Tuning a minibinder against a PepSY-like protein from Brachyspira

The target was a putative beta-lactamase-inhibitor-like, PepSY-like domain-containing protein from Brachyspira, possibly just one domain of it. The site spanned several strands and nearby helical and loop residues, mixing hydrophobic, polar and charged side chains.

Target sequence: MTNSLNLFIKITPSQLPENIRRFIASNYSKAKIVYIDKVKDQYEIKLSNGTYINFDKNGAWNYISSDDKLSENILPKTIASKIKNIMKKYNNAYVFEISKRIEFYRIRLTNSLEICIKNNGQLIIA

Starting minibinder, 63 residues: MLEFVVTDEDGEFVFSVEAPDFEAAWPRLREQLIEHGPDRRFRLYDPDIGDWFAIRADQGLPA

Structure prediction before any mutation:
Amino acid sequence: MTNSLNLFIKITPSQLPENIRRFIASNYSKAKIVYIDKVKDQYEIKLSNGTYINFDKNGAWNYISSDDKLSENILPKTIASKIKNIMKKYNNAYVFEISKRIEFYRIRLTNSLEICIKNNGQLIIA
Amino acid sequence: MLEFVVTDEDGEFVFSVEAPDFEAAWPRLREQLIEHGPDRRFRLYDPDIGDWFAIRADQGLPA
């Protein structure tokens, strides 16, 4: 098969960079890895609890989604605190998707809202 | 009672909903978002927070 049309390479958990393995063990210890796709220098990982994570070449996540509630604790502490305070106003909603952009985080809620927040805690519309 | 204002992405007024909080406003907000375009991205002013957010009906809970 020619590799010019192959967009990804399947790898085993032992082939993941150590920092990615540590991140999953620390934050998702009860979940198993279902699959890992290496796409160029990115790692796309699906977990048995319905969580999907993309890591960049340095092993830093830049996208997390879940079929269920995501913990704000994966965000920097200042950001996580701000989001927790906002979420107090939305008692029937939870975070299901977080994207790390160049200068801000995009956080999607189950009530259809998107929160975009810069590293300094400033809310923006992006 | 608070006024939840919805604009399009250009900031043009589309509709508003009066309610005591977002939870109370949400059924009407969702209904109106669907009517104006279930796949369209809008901007919502939440007066309880005092800020604007992006919003779309297609990622919300059923009515």
């Amino acid at each position: 098969m020619t590799n010019s049309l192959n967009l990804f390479i399947k790898i085993t958990p032992s082939q993941l960079p150590e920092n990615i393995r540590r991140f999953i063990a620390s934050n998702y210890s009860k979940a198993k890895i279902v699959y890992i796709d290496k796409v160029k220098d990115q790692y796309e990982i699906k977990l048995s609890n319905g969580t999907y994570i993309n890591f960049d070449k340095n092993g830093a996540w830049n996208y997390i989604s879940s079929d269920d509630k995501l913990s704000e604790n994966i965000l920097p502490k200042t950001i996580a605190s701000k989001i927790k305070n906002i979420m107090k106003k939305y008692n029937n909603a939870y975070v299901f998707e977080i994207s790390k952009r160049i200068e801000f985080y995009r956080i999607r809620l189950t009530n259809s809202l998107e929160i975009c927040i810069k590293n300094n805690g400033q809310l923006i519309i992006a | 009672m608070l006024e939840f204002v919805v604009t399009d992405e250009d900031g043009e007024f589309v509709f508003s909903v009066e309610a005591p909080d977002f939870e109370a406003a949400w059924p009407r907000l969702r209904e109106q978002l669907i009517e104006h375009g279930p796949d369209r991205r809008f901007r919502l002013y939440d007066p309880d927070i005092g800020d604007w957010f992006a919003i779309r009906a297609d990622q919300g809970l059923p009515a």

The structures and effects on binding described here were computed rather than measured, so they are best read as informed guesses. Each variant was made from the best design so far, called the reference, and compared with it. The first reference was the starting design, which could not be placed reliably on the target.

Changing W to F at position 26, in the binder's first helix, was predicted to strengthen binding. The binder now took up a defined position, with F26 against the target's N111. The smaller ring may have fitted where tryptophan was too bulky. This variant became the reference.

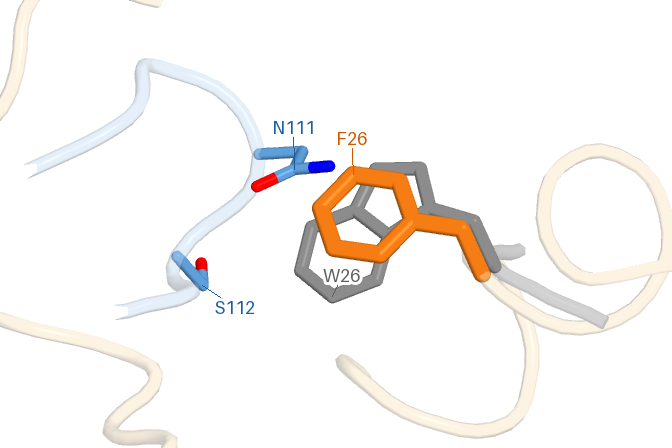
W to F at position 26, with the old side chain in gray, the new one in orange and target residues N111 and S112 in blue. In every panel, a dashed line is a polar contact in that particular model; the text follows the consensus of the predictions, so the two can differ.

L to P at position 44, in the third strand, was predicted to destabilize the complex severely. L44 had only grazed the target's L113, yet with proline no reliable binding mode remained. Proline lacks a backbone NH and suits strands poorly, so the damage probably lay in the binder's own sheet.

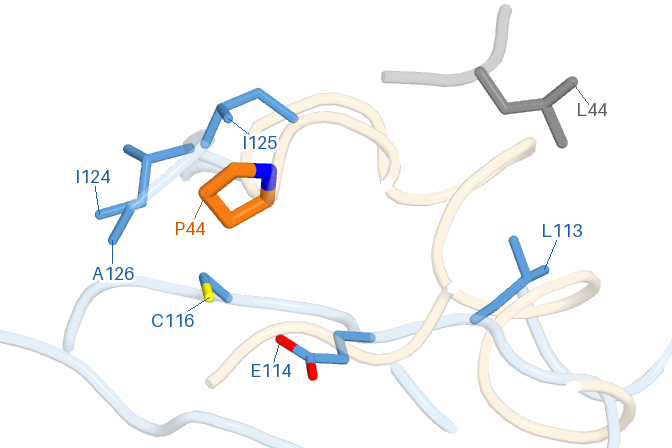
L to P at position 44, overlaid on the reference pose near target L113, E114 and I125.

Replacing Q with P at position 59, in a loop, left predicted binding about the same. Q59 had touched and hydrogen-bonded to the target's R108, whereas proline made no lasting contact. The binder's R56 gained a backbone hydrogen bond to target S112, perhaps offsetting the loss. The reference kept Q59.

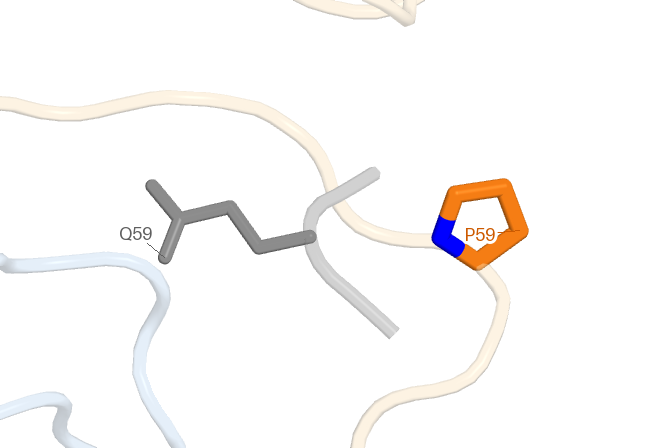
Q to P at position 59, with the earlier binder overlaid on the variant's pose.

F to R at position 53, in the fourth strand, was predicted to weaken binding greatly. F53 had rested on the target's I115, and the arginine variant could not be positioned with confidence. A charged group was probably a poor substitute for a nonpolar ring on this hydrophobic surface.

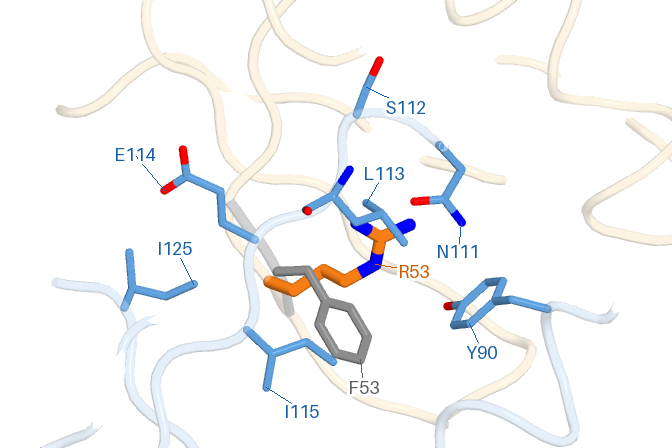
F to R at position 53, overlaid on the reference pose near target L113 and I115.

Predicted stability hardly moved with I to A at position 49, and the mutation was not retained. This loop residue stayed against the target's K89 but lost Y90, while the backbone bond from binder R56 to target S112 appeared again. A large side chain seemed dispensable here.

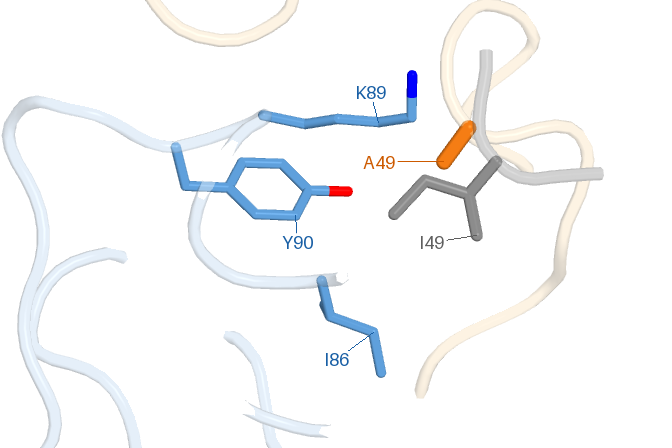
I to A at position 49, beside target I86, K89 and Y90.

A to D at position 54, in the fourth strand, was predicted to destabilize the complex sharply. A54 had lain against the target's E114, joined backbone to backbone by a hydrogen bond, as in paired strands. Aspartate left no convincing pose, plausibly because it put a negative charge beside that glutamate.

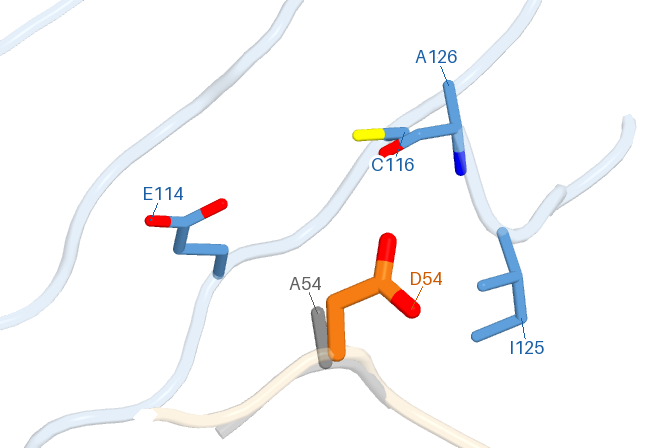
A to D at position 54, overlaid on the reference pose near target E114, C116 and I125.

Shortening E to D at position 23, in the first helix, was predicted to stabilize the complex. E23 had touched and hydrogen-bonded to the target's N92. D23 instead lay against Y90 and hydrogen-bonded to both the backbone and side chain of N91, suggesting that the shorter acid matched this target loop better. Elsewhere, binder F53 reached target L123 and binder R56 made its backbone bond to S112, while binder I49 lost Y90. The mutation was carried forward.

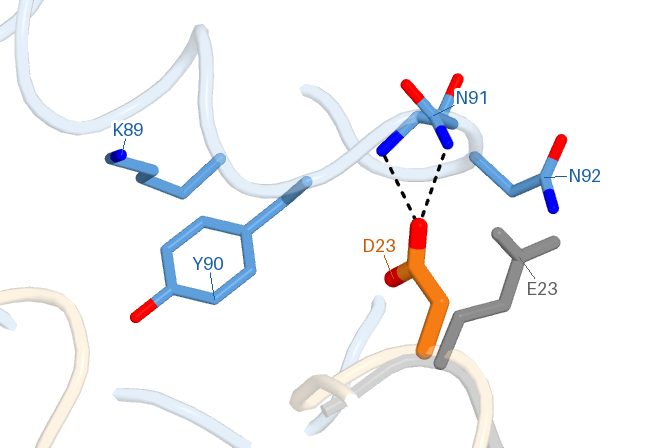
E to D at position 23, beside target Y90, N91 and N92.

Binding was predicted to weaken with F to R at position 26. The ring had covered the target's N111 and S112. Arginine kept N111 and added a hydrogen bond to the backbone of T110, but this apparently did not repay the lost packing, and F26 stayed.

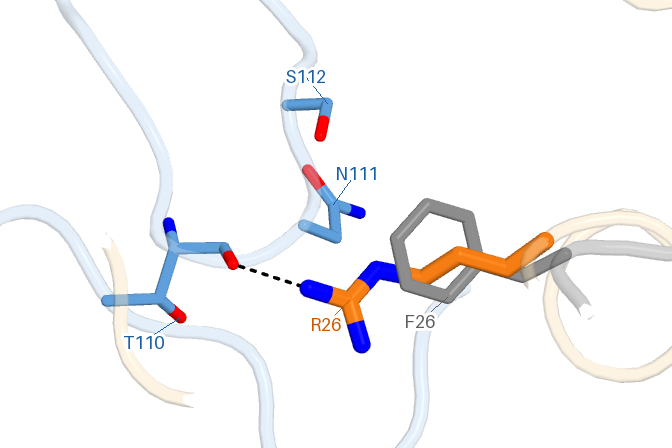
F to R at position 26, beside target T110, N111 and S112.

Lengthening D to E at position 51, in the fourth strand, was predicted to strengthen binding. Aspartate had scarcely reached the target's L123, while glutamate settled against it, presumably helped by its extra methylene. The binder's F53 gave up L123, and its I49 regained target Y90. This became the new reference.

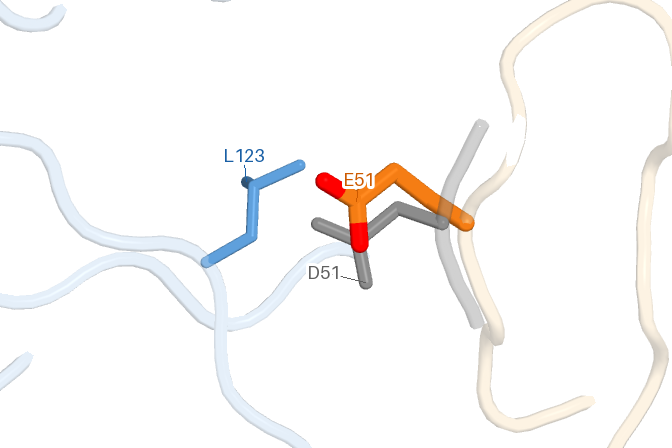
D to E at position 51, beside target L123.

Three loop mutations, F to K at position 13, D to S at position 21 and I to V at position 49, were together predicted to stabilize the complex. Positions 13 and 21 had no persistent target contact before or after. V49 kept the target's K89 but not Y90, and binder R56 gained a salt bridge to target E114. That bridge may have helped, but no single mutation could be credited. All three were kept.

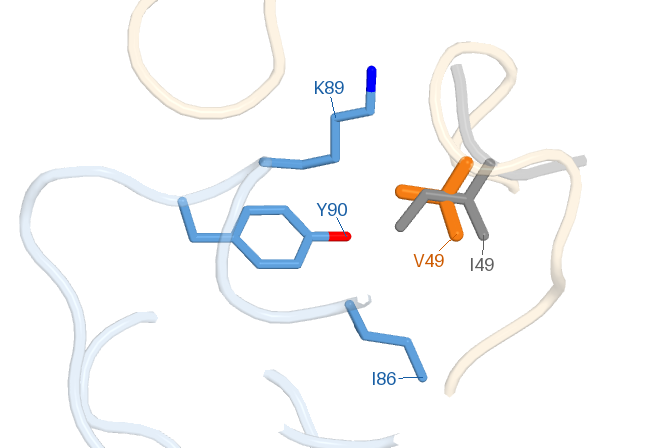
I to V at position 49, beside target I86, K89 and Y90.

Combining F to E at position 26, E to K at position 51 and F to V at position 53 was predicted to weaken binding drastically. In the reference, F26 had met the target's N111 and S112, E51 its L123, and F53 its I86, L113 and I115. The variant had no dependable pose. Removing both rings was a plausible cause, though the charge reversal could also have contributed.

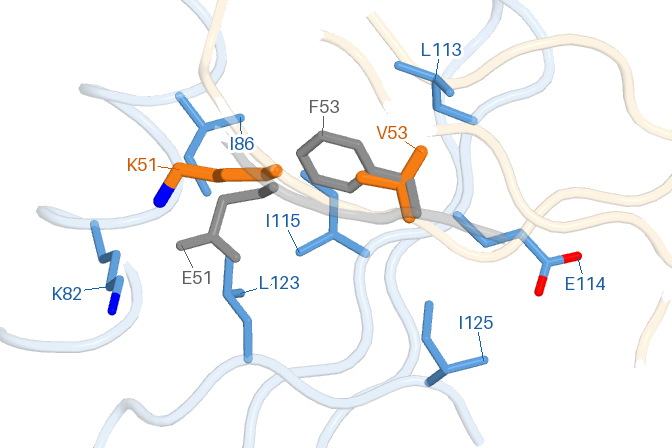
F to V at position 53 and E to K at position 51, overlaid on the reference pose near target I86, L113, I115 and L123.

Q to P at position 59, this time with G to N at position 60, was predicted to strengthen binding. Q59 had leaned on the target's S112, and G60 had brushed its F96 and R108, but neither new loop residue held a contact. The binder also lost R41's hydrogen bond to the backbone of target A126, along with the packing of D48 against target K89 and of A54 against target E114. The contacts did not explain the gain. Both mutations entered the reference.

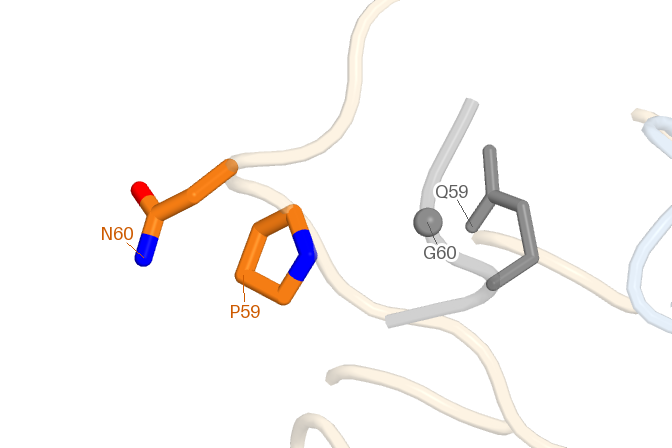
Q to P at position 59 and G to N at position 60, with the earlier binder overlaid on the variant's pose.

F to K at position 26 was predicted to destabilize the complex. Like arginine, lysine retained the target's N111 but not S112. Although binder V49 picked up target Y90, binder D23 lost its hold on Y90 and N91, suggesting that the ring had helped seat the helix.

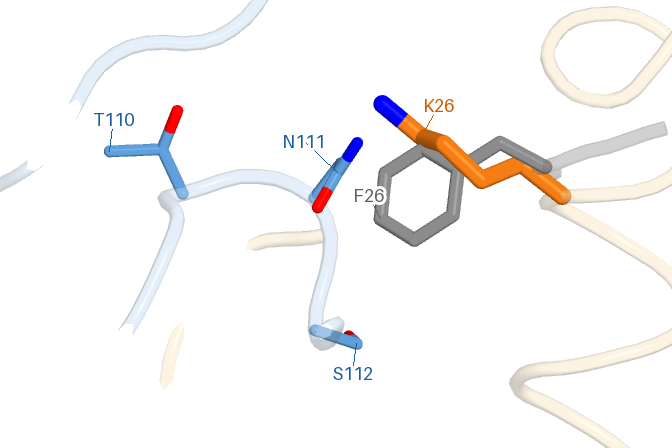
F to K at position 26, beside target T110, N111 and S112.

A variant with D to P at position 46, V to I at position 49 and F to W at position 53 was predicted to weaken binding severely. D46, in the third strand, had hydrogen-bonded to the target's Y90, V49 had touched its K89, and F53 had covered its hydrophobic patch. No reliable arrangement survived. Since isoleucine had been tolerated at 49 earlier, the strand proline and bulky tryptophan were the likelier causes, though neither was tried alone.

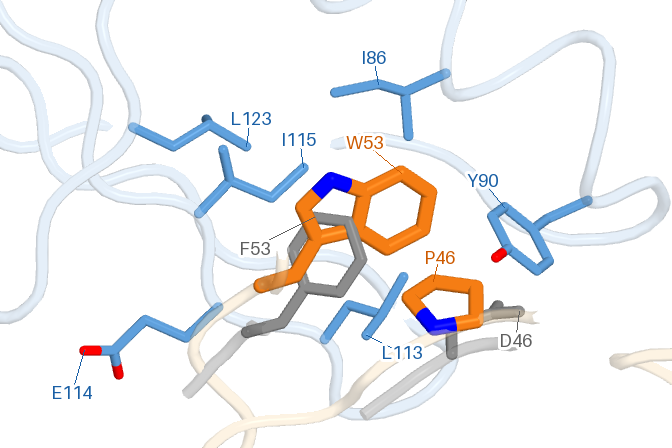
F to W at position 53 and D to P at position 46, near target I86, Y90, L113 and I115.

Together, D to R at position 23 and F to Q at position 26 were predicted to destabilize the complex. R23 lay against the target's N92, giving up Y90 and the hydrogen bonds to N91, while Q26 kept only N111. Either loss could have mattered, and new contacts from binder V49 and F53 to target Y90 apparently did not compensate.

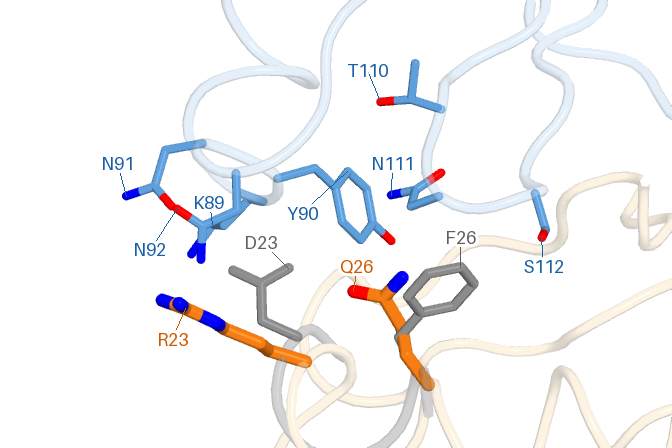
D to R at position 23 and F to Q at position 26, near target Y90, N91, N92 and N111.

Pairing W to F at position 52 with F to I at position 53 was predicted to weaken binding. F52 only skimmed the target's I125, where W52 had rested, and I53 kept target L113 but lost I86 and I115. Binder A54 regained its packing against E114, but the smaller side chains probably left too much hydrophobic surface uncovered.

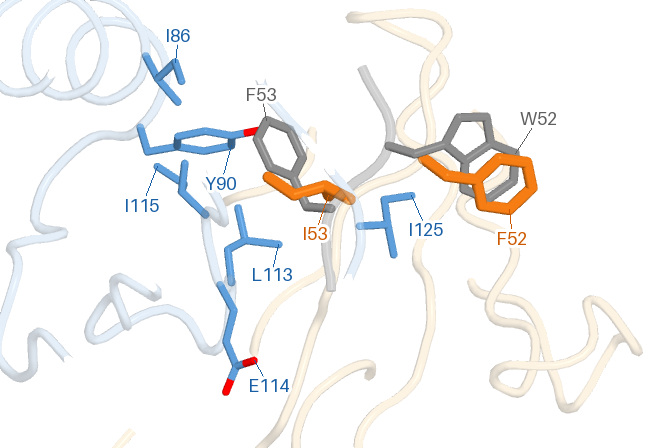
W to F at position 52 and F to I at position 53, near target I86, L113, I115 and I125.

With F to H at position 26, predicted binding was essentially unchanged. Histidine still lay against the target's N111, hydrogen-bonded to its backbone, and replaced the packing against S112 with a hydrogen bond. A polar ring of similar size seemed to serve about as well, and the reference kept phenylalanine.

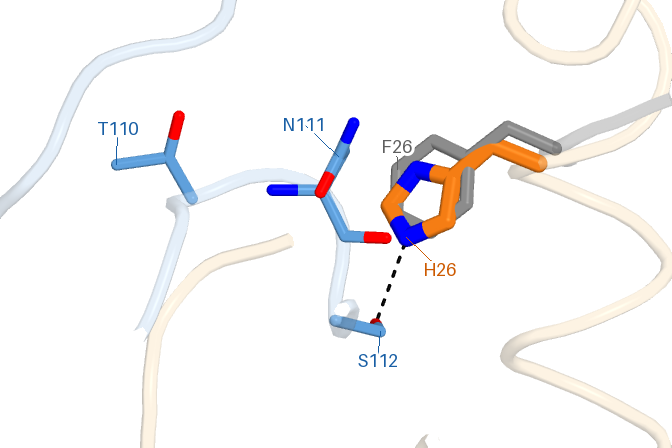
F to H at position 26, beside target T110, N111 and S112.

F to Y at position 22, in the first helix, made little difference to predicted stability. Both rings sat against the target's Y90, N111 and L113. Tyrosine added a hydrogen bond to the backbone of N111, perhaps only repaying the cost of taking its hydroxyl out of water. It was not adopted.

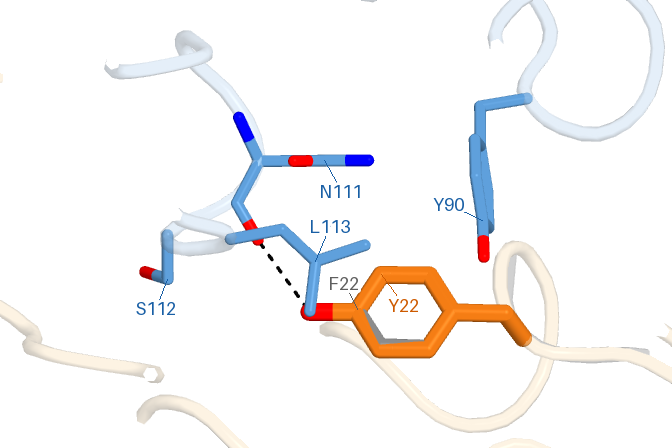
F to Y at position 22, beside target Y90, N111 and L113.

The best design overall carried F to K at position 13, D to S at 21, E to D at 23, W to F at 26, I to V at 49, D to E at 51, Q to P at 59 and G to N at 60. It had a confidently modelled interface and was predicted to bind far more strongly than the starting design.

Final sequence: MLEFVVTDEDGEKVFSVEAPSFDAAFPRLREQLIEHGPDRRFRLYDPDVGEWFAIRADPNLPA

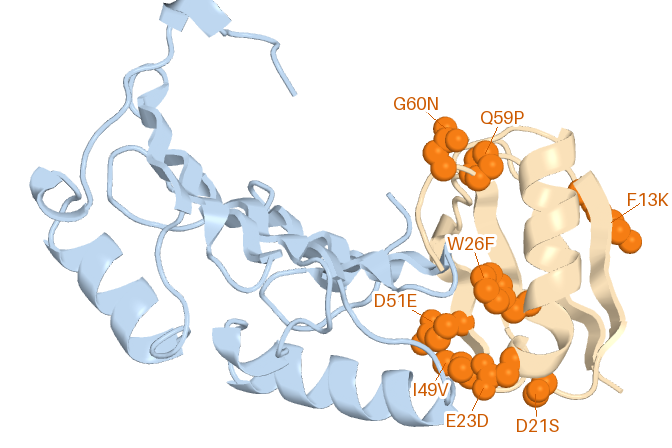
The final complex, with the target in pale blue, the binder in pale orange and side chains that differ from the start as orange spheres.

Against this target, the predictions favored a binder strand and adjoining loop that paired with the target's backbone, A54 with E114 and R56 with S112. Hydrophobic packing surrounded this pairing: binder F53 on target I86, L113 and I115, I55 on S112 and L113, and W52 on I125. Phenylalanine was the preferred residue at 53 and alanine at 54, while glutamate at 51 had the length to reach target L123. The binder's R41 and R56 formed salt bridges with target E114, although they also lay near the like charges of R106 and R108.

On the helix, the predictions favored phenylalanine or tyrosine at 22, a short acid at 23 to hydrogen-bond with target N91, and a single ring, phenylalanine or histidine, at 26. Binder D46 supplied a hydrogen bond to target Y90, and position 49 accepted nonpolar side chains of several sizes. The predictions argued against tryptophan or long, positively charged side chains at 26, arginine at 53, an acid facing target E114 at 54, and proline in the third strand. Shrinking the rings at 52 and 53, or enlarging the one at 53, also looked risky, though that evidence came only from combined mutations.